Interviewer: The target is the energy transducer TonB from Telluribacter, and the binder is a nanobody. Residues are numbered sequentially along each chain.
Target sequence: MKRQLMLLLALAGLWTMAGTPAAYAQSEEKIYTEVDKSPEFPGGVRAMYEYLARNIQYPTMAARNKVQGKVMTTFVVGEDGTIRDITVKSGVNKEVDQEAVRVIKRMPKWVPGELQGQRVAVQYNLPINFQVE
Starting nanobody: QVQLQESGGGVVGPGGSLRLACAFSGRITSNSNIAWFRQTPGEERDFVAAIYDFNDATSYGDFVEGRFTITRDNAKNTVNLQMNFLKPEDTADYYCAAFNVGALKDFYRYWGQGTQVTVSS

In silico complex, binder last:
């Protein structure tokens, strides 16, 4: 349960009005990993997989050399559904990893995640399996 | 070479249940994305359900209306479709297909031969 997080944000807001100390006046975006509603590609998981299939371009040399495997990506879906902070947590090689990042960067806005009825920024982990066959 | 094989089709009365299995082998593994489609003669294939390689996420065609459940059984190398509350409109040949979003070629590269489901009116 993330009820304590709501209290901290409320206290930070109140302290700003009352001459809040510098540490509490810092406006930092909270990025969640556990939420009530996960962020979602527009149209749902099927639409996301159809997008990946249509847009992935297997790098030519990787395909020729039978380089394959799972690229573990992570990114943030913001409160407004924008994608940012795309990184590769575990990769295959430079070209394959760059292709995974490219297709994620080109995604449309997502439906943002929700915690206690409020839209929040959420860290999303997406494995992309590159397979020569 | 056969890499997907459907089974479990048959004849049932309205409101009955069937459990279809899609056995996979070869290049299709327990981490593959697998979907079920259905087709009546002279019509295009309709999407029924899919199970994905990411956390076994699932999706269903609108006509399913919560009546079917797709699951993966890694011990048996199958993807199963539990079909409940069957209607005459569910009468069709049911096919499984496999795909990989990072593959070089067509989205649904491998297809099974199908299994017939008949819901008597």

Designer: Every structure and every verdict on binding here is computed by structure prediction; none of it has been measured.

Interviewer: Begin with G102K, in the binder's CDR3 loop. Would you expect this swap to help the binder engage the target?

Designer: No, it is predicted to hinder engagement, and by a large margin, so the starting design remains the incumbent. Binder Gly102 sits lightly against target residues Ile56, Tyr58, Asn129, Phe130 and Gln131. With lysine there, the model no longer settles on a trustworthy placement, so the new contacts can't be read. A likely reason is size: glycine has no side chain, and a long, charged one may not fit so close to the target.

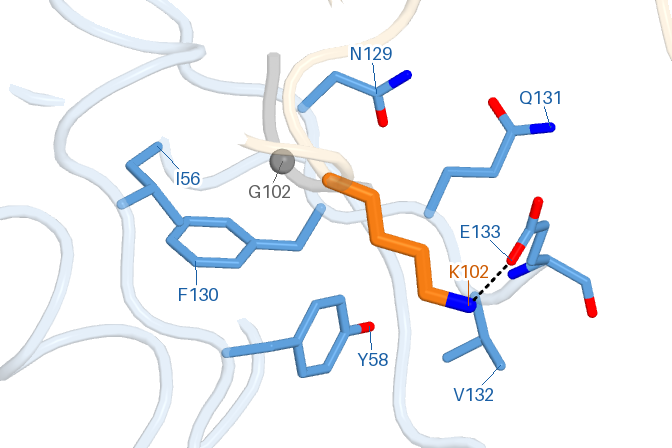
Close-up of G102K, with the old side chain in gray, the new one in orange and the target's residues, among them Ile56, Tyr58, Asn129 and Gln131, in blue. The close-ups each come from a single predicted structure, whose polar contacts are dashed; only those that persist from model to model count as bonds in the text.

Interviewer: Next is N31D, in CDR1. Is this variant worse at binding than the incumbent?

Designer: No, the two are predicted to be comparable, so the swap is not carried forward. Binder Asn31 has no lasting contact with the target. Asp31 comes within reach of the target's Lys70, but only lightly, while binder Val101 loses its contact with the target's Ala53. Opposite charges attract, so aspartate near a lysine is reasonable chemistry, but a touch this slight probably adds little.

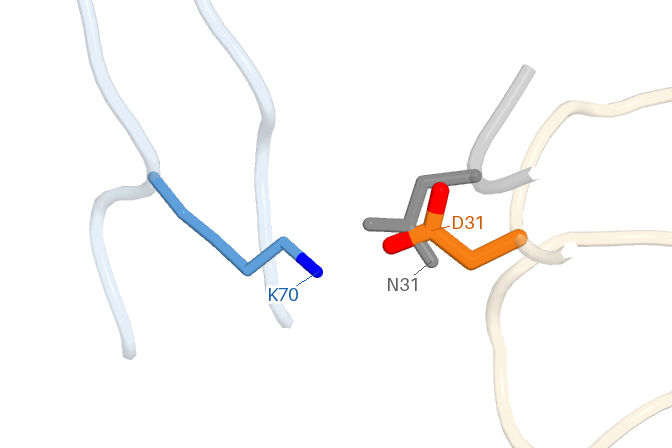
Close-up of N31D, with the target's Lys70.

Interviewer: Now V101G, back in CDR3. Would you label it gain, loss or neutral for binding?

Designer: Loss, and a large one by prediction; the incumbent stays. Binder Val101 nestles among the target's Tyr49, Leu52, Ala53 and Ile56, a mostly greasy pocket. The glycine variant has no reliable modelled pose. Glycine gives up the whole nonpolar side chain, which plausibly removes an anchor from the middle of the interface.

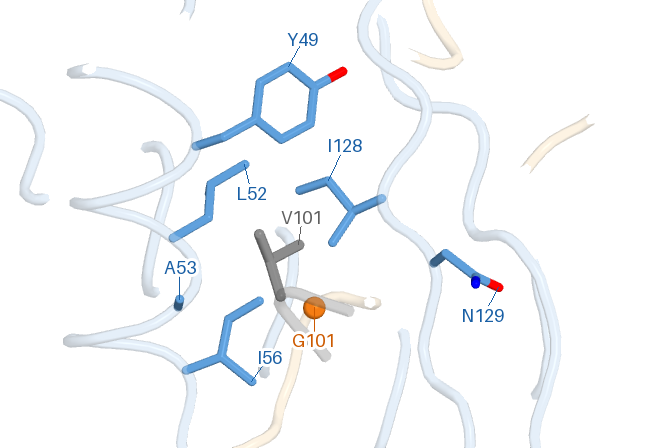
Close-up of V101G, with the target's Tyr49, Leu52, Ala53 and Ile56.

Interviewer: Turn to CDR2 and suppose Y52L were present. Would this binder become a poorer binder of the target?

Designer: Yes, a much poorer one, according to the prediction, and the swap is dropped. In the incumbent, binder Tyr52 lies against the target's Val45, Arg46 and Tyr49. With leucine the model can't place the binder dependably. Leucine is still greasy, but it lacks the flat aromatic ring and the hydroxyl, and this spot seems to need more than grease alone.

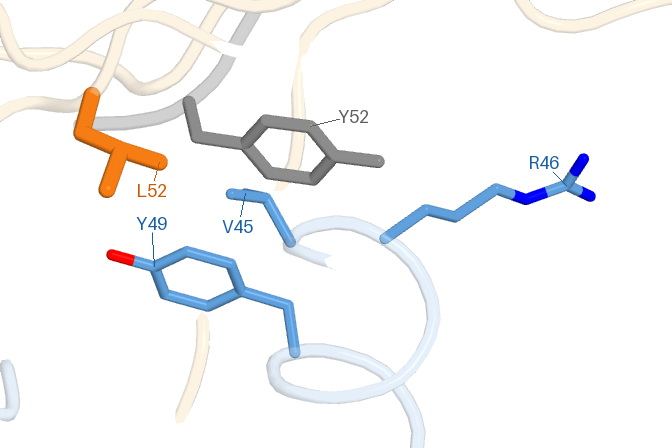
Close-up of Y52L, with the target's Val45, Arg46 and Tyr49.

Interviewer: The same position can keep an aromatic ring. Would you expect Y52W to help the binder engage the target?

Designer: No, it is expected to hinder engagement severely, so Tyr52 stays. The starting contacts are the same three target residues, Val45, Arg46 and Tyr49, and again no dependable pose emerges for the variant. Tryptophan is aromatic but bulkier than tyrosine and without its hydroxyl, so the shape or the polar group may be at fault. This variant can't separate the two.

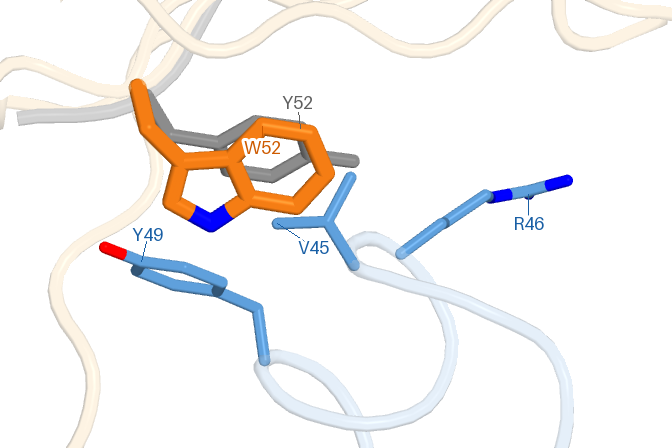
Close-up of Y52W, laid onto the earlier design's pose, with the target's Val45, Arg46 and Tyr49.

Interviewer: Y52F separates them better, since it removes only the hydroxyl. Is that variant worse at binding than the incumbent?

Designer: Yes, it is predicted to be plainly worse, though not as badly as the leucine and tryptophan variants, and the incumbent is unchanged. Phe52 still rests on the target's Val45, Arg46 and Tyr49. Elsewhere, binder Val101 loses touch with the target's Ala53. The hydroxyl evidently matters to the prediction, but the incumbent shows no hydrogen bond from it to the target, so the contacts don't say why.

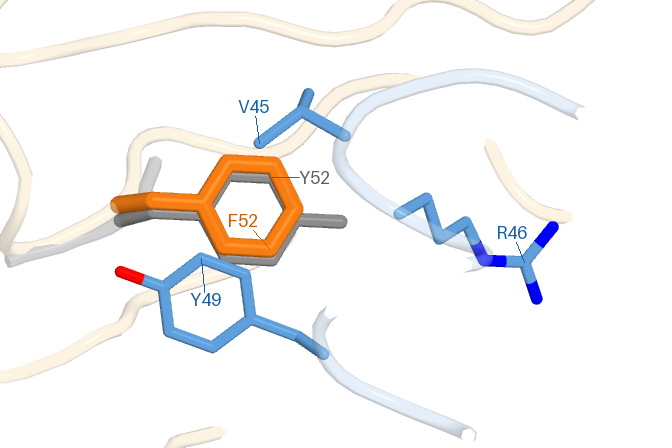
Close-up of Y52F, with the target's Val45, Arg46 and Tyr49.

Interviewer: Two positions along in CDR2 is F54V. Gain, loss or neutral?

Designer: Gain: the variant is predicted to bind better, and it becomes the new incumbent. Binder Phe54 packs against the target's Tyr124, Asn125 and Pro127. Val54 keeps Tyr124 and Pro127, lets go of Asn125 and picks up Tyr49. Two other binder residues also gain: Ala57 now meets the target's Val45, and the Asn100 side chain hydrogen-bonds to the backbone of the target's Asn129. Perhaps the smaller nonpolar side chain lets the surrounding loops sit closer.

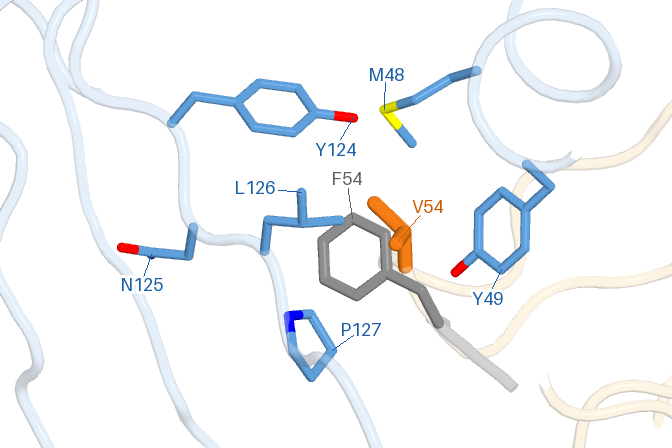
Close-up of F54V, with the target's Tyr49, Tyr124, Asn125 and Pro127.

Interviewer: With Val54 in place, suppose D53L were present. Would this binder become a poorer binder of the target?

Designer: Yes, a far poorer one in the model's view, so Asp53 is kept. In the new incumbent, binder Asp53 makes a hydrogen bond to the target's Tyr49 and a salt bridge with its Lys70. The leucine variant gets no pose worth trusting. Leucine has neither charge nor hydrogen-bonding groups in its side chain, so it can replace neither interaction.

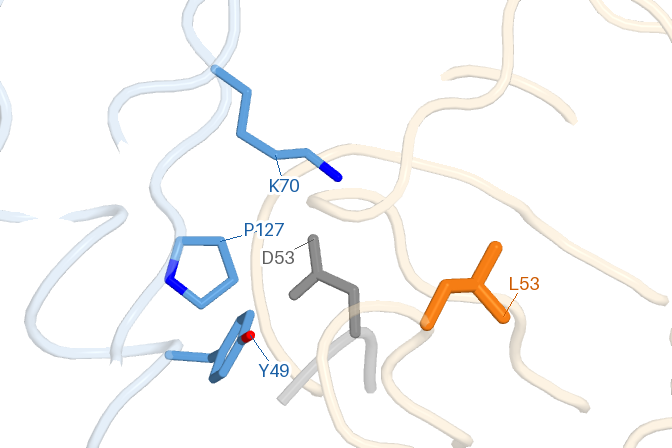
Close-up of D53L, laid onto the earlier design's pose, with the target's Tyr49, Lys70 and Pro127.

Interviewer: D53N is gentler: similar in size and still polar, but uncharged. Would you expect it to help the binder engage the target?

Designer: No, it too is predicted to hinder engagement badly, and the incumbent holds. Asn53 keeps the hydrogen bond to the target's Tyr49 but loses the salt bridge with Lys70. Binder Asn31 moves in to hydrogen-bond with that lysine, and binder Phe99 gains contact with Tyr49. Against that, binder Asn100 loses its contacts with the target's Asn129, and binder Gly102 loses a backbone pairing with Gln131. The missing negative charge is the likeliest culprit.

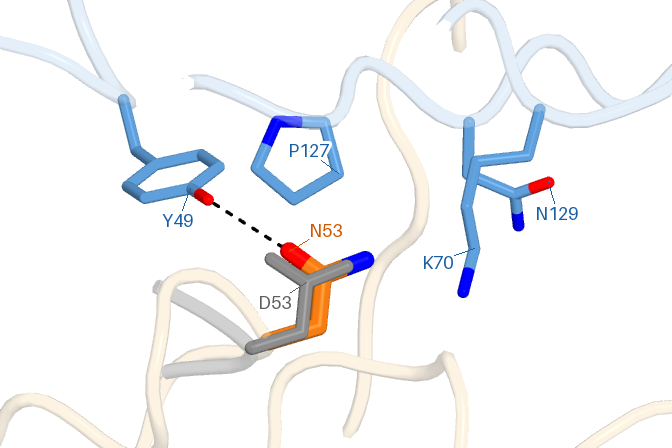
Close-up of D53N on the Val54 design, with the target's Tyr49, Lys70, Pro127 and Asn129.

Interviewer: Then D106A, in CDR3. Is this variant worse at binding than the incumbent?

Designer: No, it is predicted to be better, and it takes over as the incumbent, now carrying both Val54 and Ala106. Neither Asp106 nor Ala106 has a steady contact with the target. Around them, binder Phe99 gains contact with the target's Tyr49, while binder Asn100 loses its hydrogen bond to the backbone of Asn129. That is a mixed exchange, and it doesn't explain the improvement.

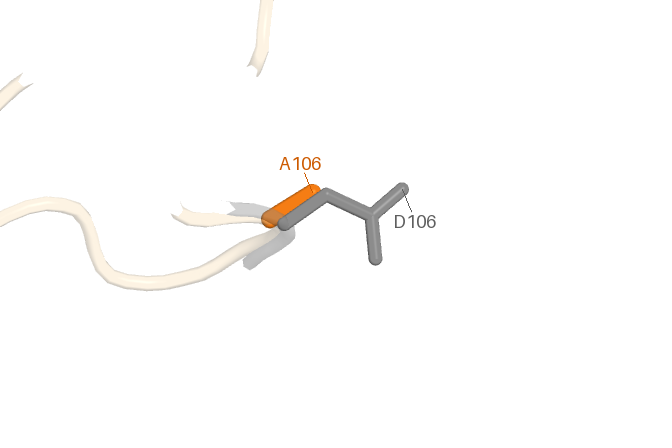
Close-up of D106A, where no target residue is near enough to be drawn.

Interviewer: D53N comes up again, this time on the Ala106 background. Gain, loss or neutral?

Designer: Loss, again a large one by prediction, so aspartate stays at 53. The pattern repeats: Asn53 keeps its hydrogen bond to the target's Tyr49 and forfeits the salt bridge with Lys70. Binder Asn31 again hydrogen-bonds to Lys70, and binder Asn33 now packs on Tyr49. Those additions don't make up the deficit, which fits the idea that a negative charge is needed opposite this lysine.

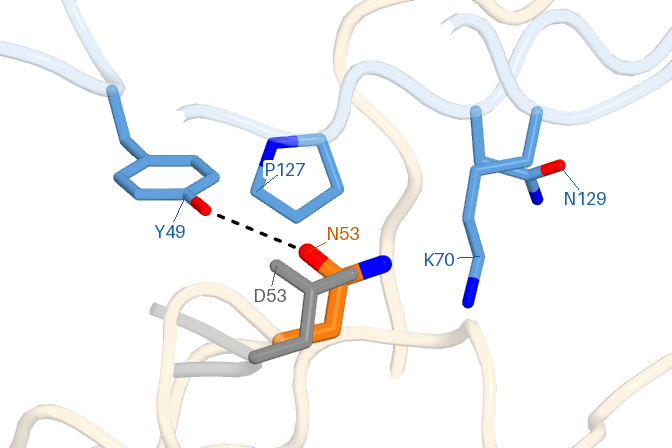
Close-up of D53N on the design carrying Val54 and Ala106, with the target's Tyr49, Lys70, Pro127 and Asn129.

Interviewer: Suppose S59E were present, near the end of CDR2. Would this binder become a poorer binder of the target?

Designer: Yes, much poorer, if the prediction holds, and the swap is set aside. Binder Ser59 only grazes the target's Val45 and Arg46. Glu59 leans on Arg46, and binder Arg27 and Asn31 pick up hydrogen bonds to the target. But Asp53 loses its hydrogen bond to the target's Tyr49, Ala57 leaves Val45, and Asn100 no longer packs on Asn129. Glutamate beside arginine looks attractive on charge, yet the larger side chain may disturb its neighbours more than it helps.

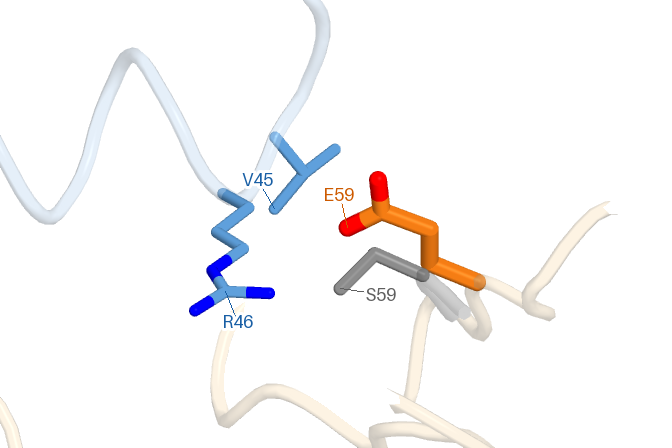
Close-up of S59E, with the target's Val45 and Arg46.

Interviewer: Back to position 102, with G102N. Would you expect this swap to help the binder engage the target?

Designer: No, it is predicted to hinder engagement strongly, so the incumbent keeps its glycine. There, binder Gly102 pairs backbone to backbone with the target's Asn129 and Gln131. Asn102 packs on the target's Tyr58 instead, and that pairing is gone. Binder Asp53 also loses its hydrogen bond to Tyr49, and binder Leu104 its contact with Tyr58. As with lysine, the trouble may simply be having a side chain here at all.

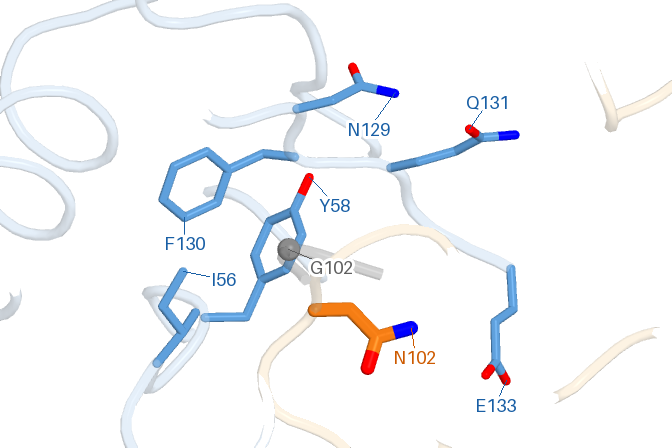
Close-up of G102N, with the target's Tyr58, Asn129 and Gln131.

Interviewer: Next door is V101F, which enlarges a greasy side chain. Is that variant worse at binding than the incumbent?

Designer: Yes, it is predicted to be plainly worse, and Val101 stays. Phe101 touches more of the target, keeping Tyr49, Leu52 and Ile56 and adding Ala53 and Ile128, and its backbone pairs with Asn129 and Gln131. The cost falls on other binder residues: Asp53 loses its hydrogen bond to Tyr49, Gly102 its backbone pairing with Gln131, and Leu104 its contact with Tyr58. Phenylalanine is probably too bulky here to leave those neighbours in place.

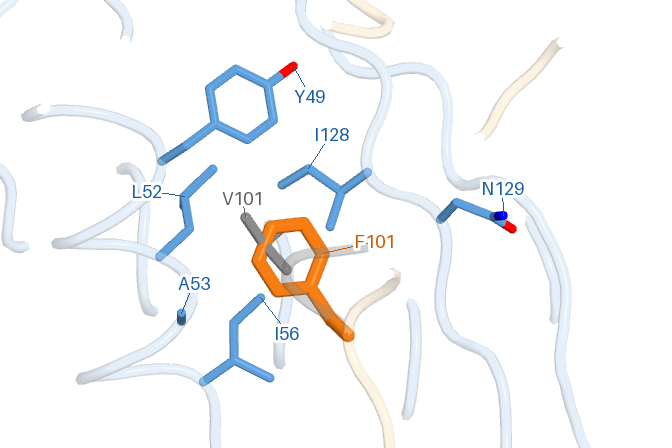
Close-up of V101F, with the target's Tyr49, Leu52, Ala53, Ile56 and Ile128.

Interviewer: And N100H, also in CDR3: gain, loss or neutral?

Designer: Loss, a plain one by prediction, and the swap is not adopted. Binder Asn100 hydrogen-bonds to the target's Asn129 and Gln131 and packs on Asn129. His100 keeps the bond to Asn129 but only packs against Gln131. Histidine is larger and differently shaped, so it may not satisfy both polar partners at once.

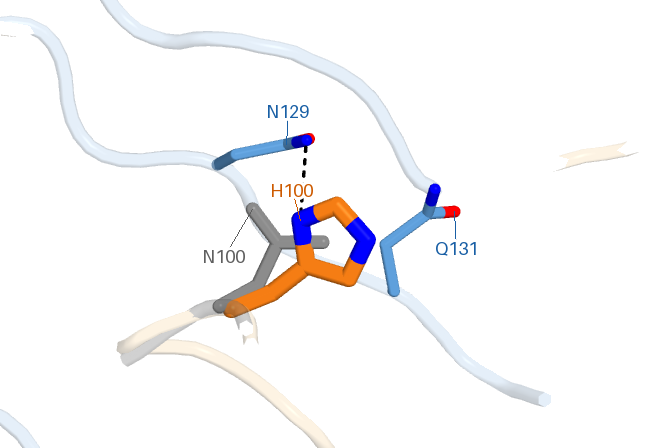
Close-up of N100H, with the target's Asn129 and Gln131.

Interviewer: Which design stands at the end?

Designer: The one carrying F54V and D106A. It is predicted to bind far better than the starting nanobody, though confidence in its modelled interface is only moderate.
Final design: QVQLQESGGGVVGPGGSLRLACAFSGRITSNSNIAWFRQTPGEERDFVAAIYDVNDATSYGDFVEGRFTITRDNAKNTVNLQMNFLKPEDTADYYCAAFNVGALKAFYRYWGQGTQVTVSS

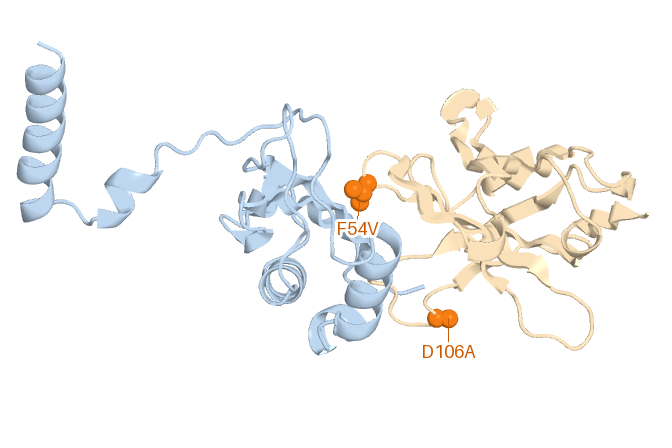
The whole final complex, with the target in pale blue, the binder in pale orange and the side chains at positions 54 and 106 as orange spheres.

Interviewer: So what does this target want from a binder?

Designer: The predictions favor a greasy centre with polar contacts around it. In CDR2, position 52 wants tyrosine against the target's Val45, Arg46 and Tyr49; leucine, tryptophan and phenylalanine all fall short. Position 53 wants a negative charge facing Lys70, since asparagine fails twice even with its hydrogen bond to Tyr49 intact. Position 54 prefers valine to phenylalanine, and glutamate is best avoided at 59.

In CDR3, position 101 wants a mid-sized greasy side chain: glycine is too little and phenylalanine apparently too much. Position 102 should stay glycine, close to the target's Asn129 and Gln131, and position 100 favors asparagine, which bonds to both. Alanine beats aspartate at 106, for reasons the contacts leave open.

Other binder residues look useful but are untested: Leu104 against the target's Tyr58, Ala63 and Val132, and Lys105 in a salt bridge with Glu133. The broader lesson is to judge a swap by what its neighbours lose as well as by what it touches, because several variants gain contacts and are still predicted to bind worse.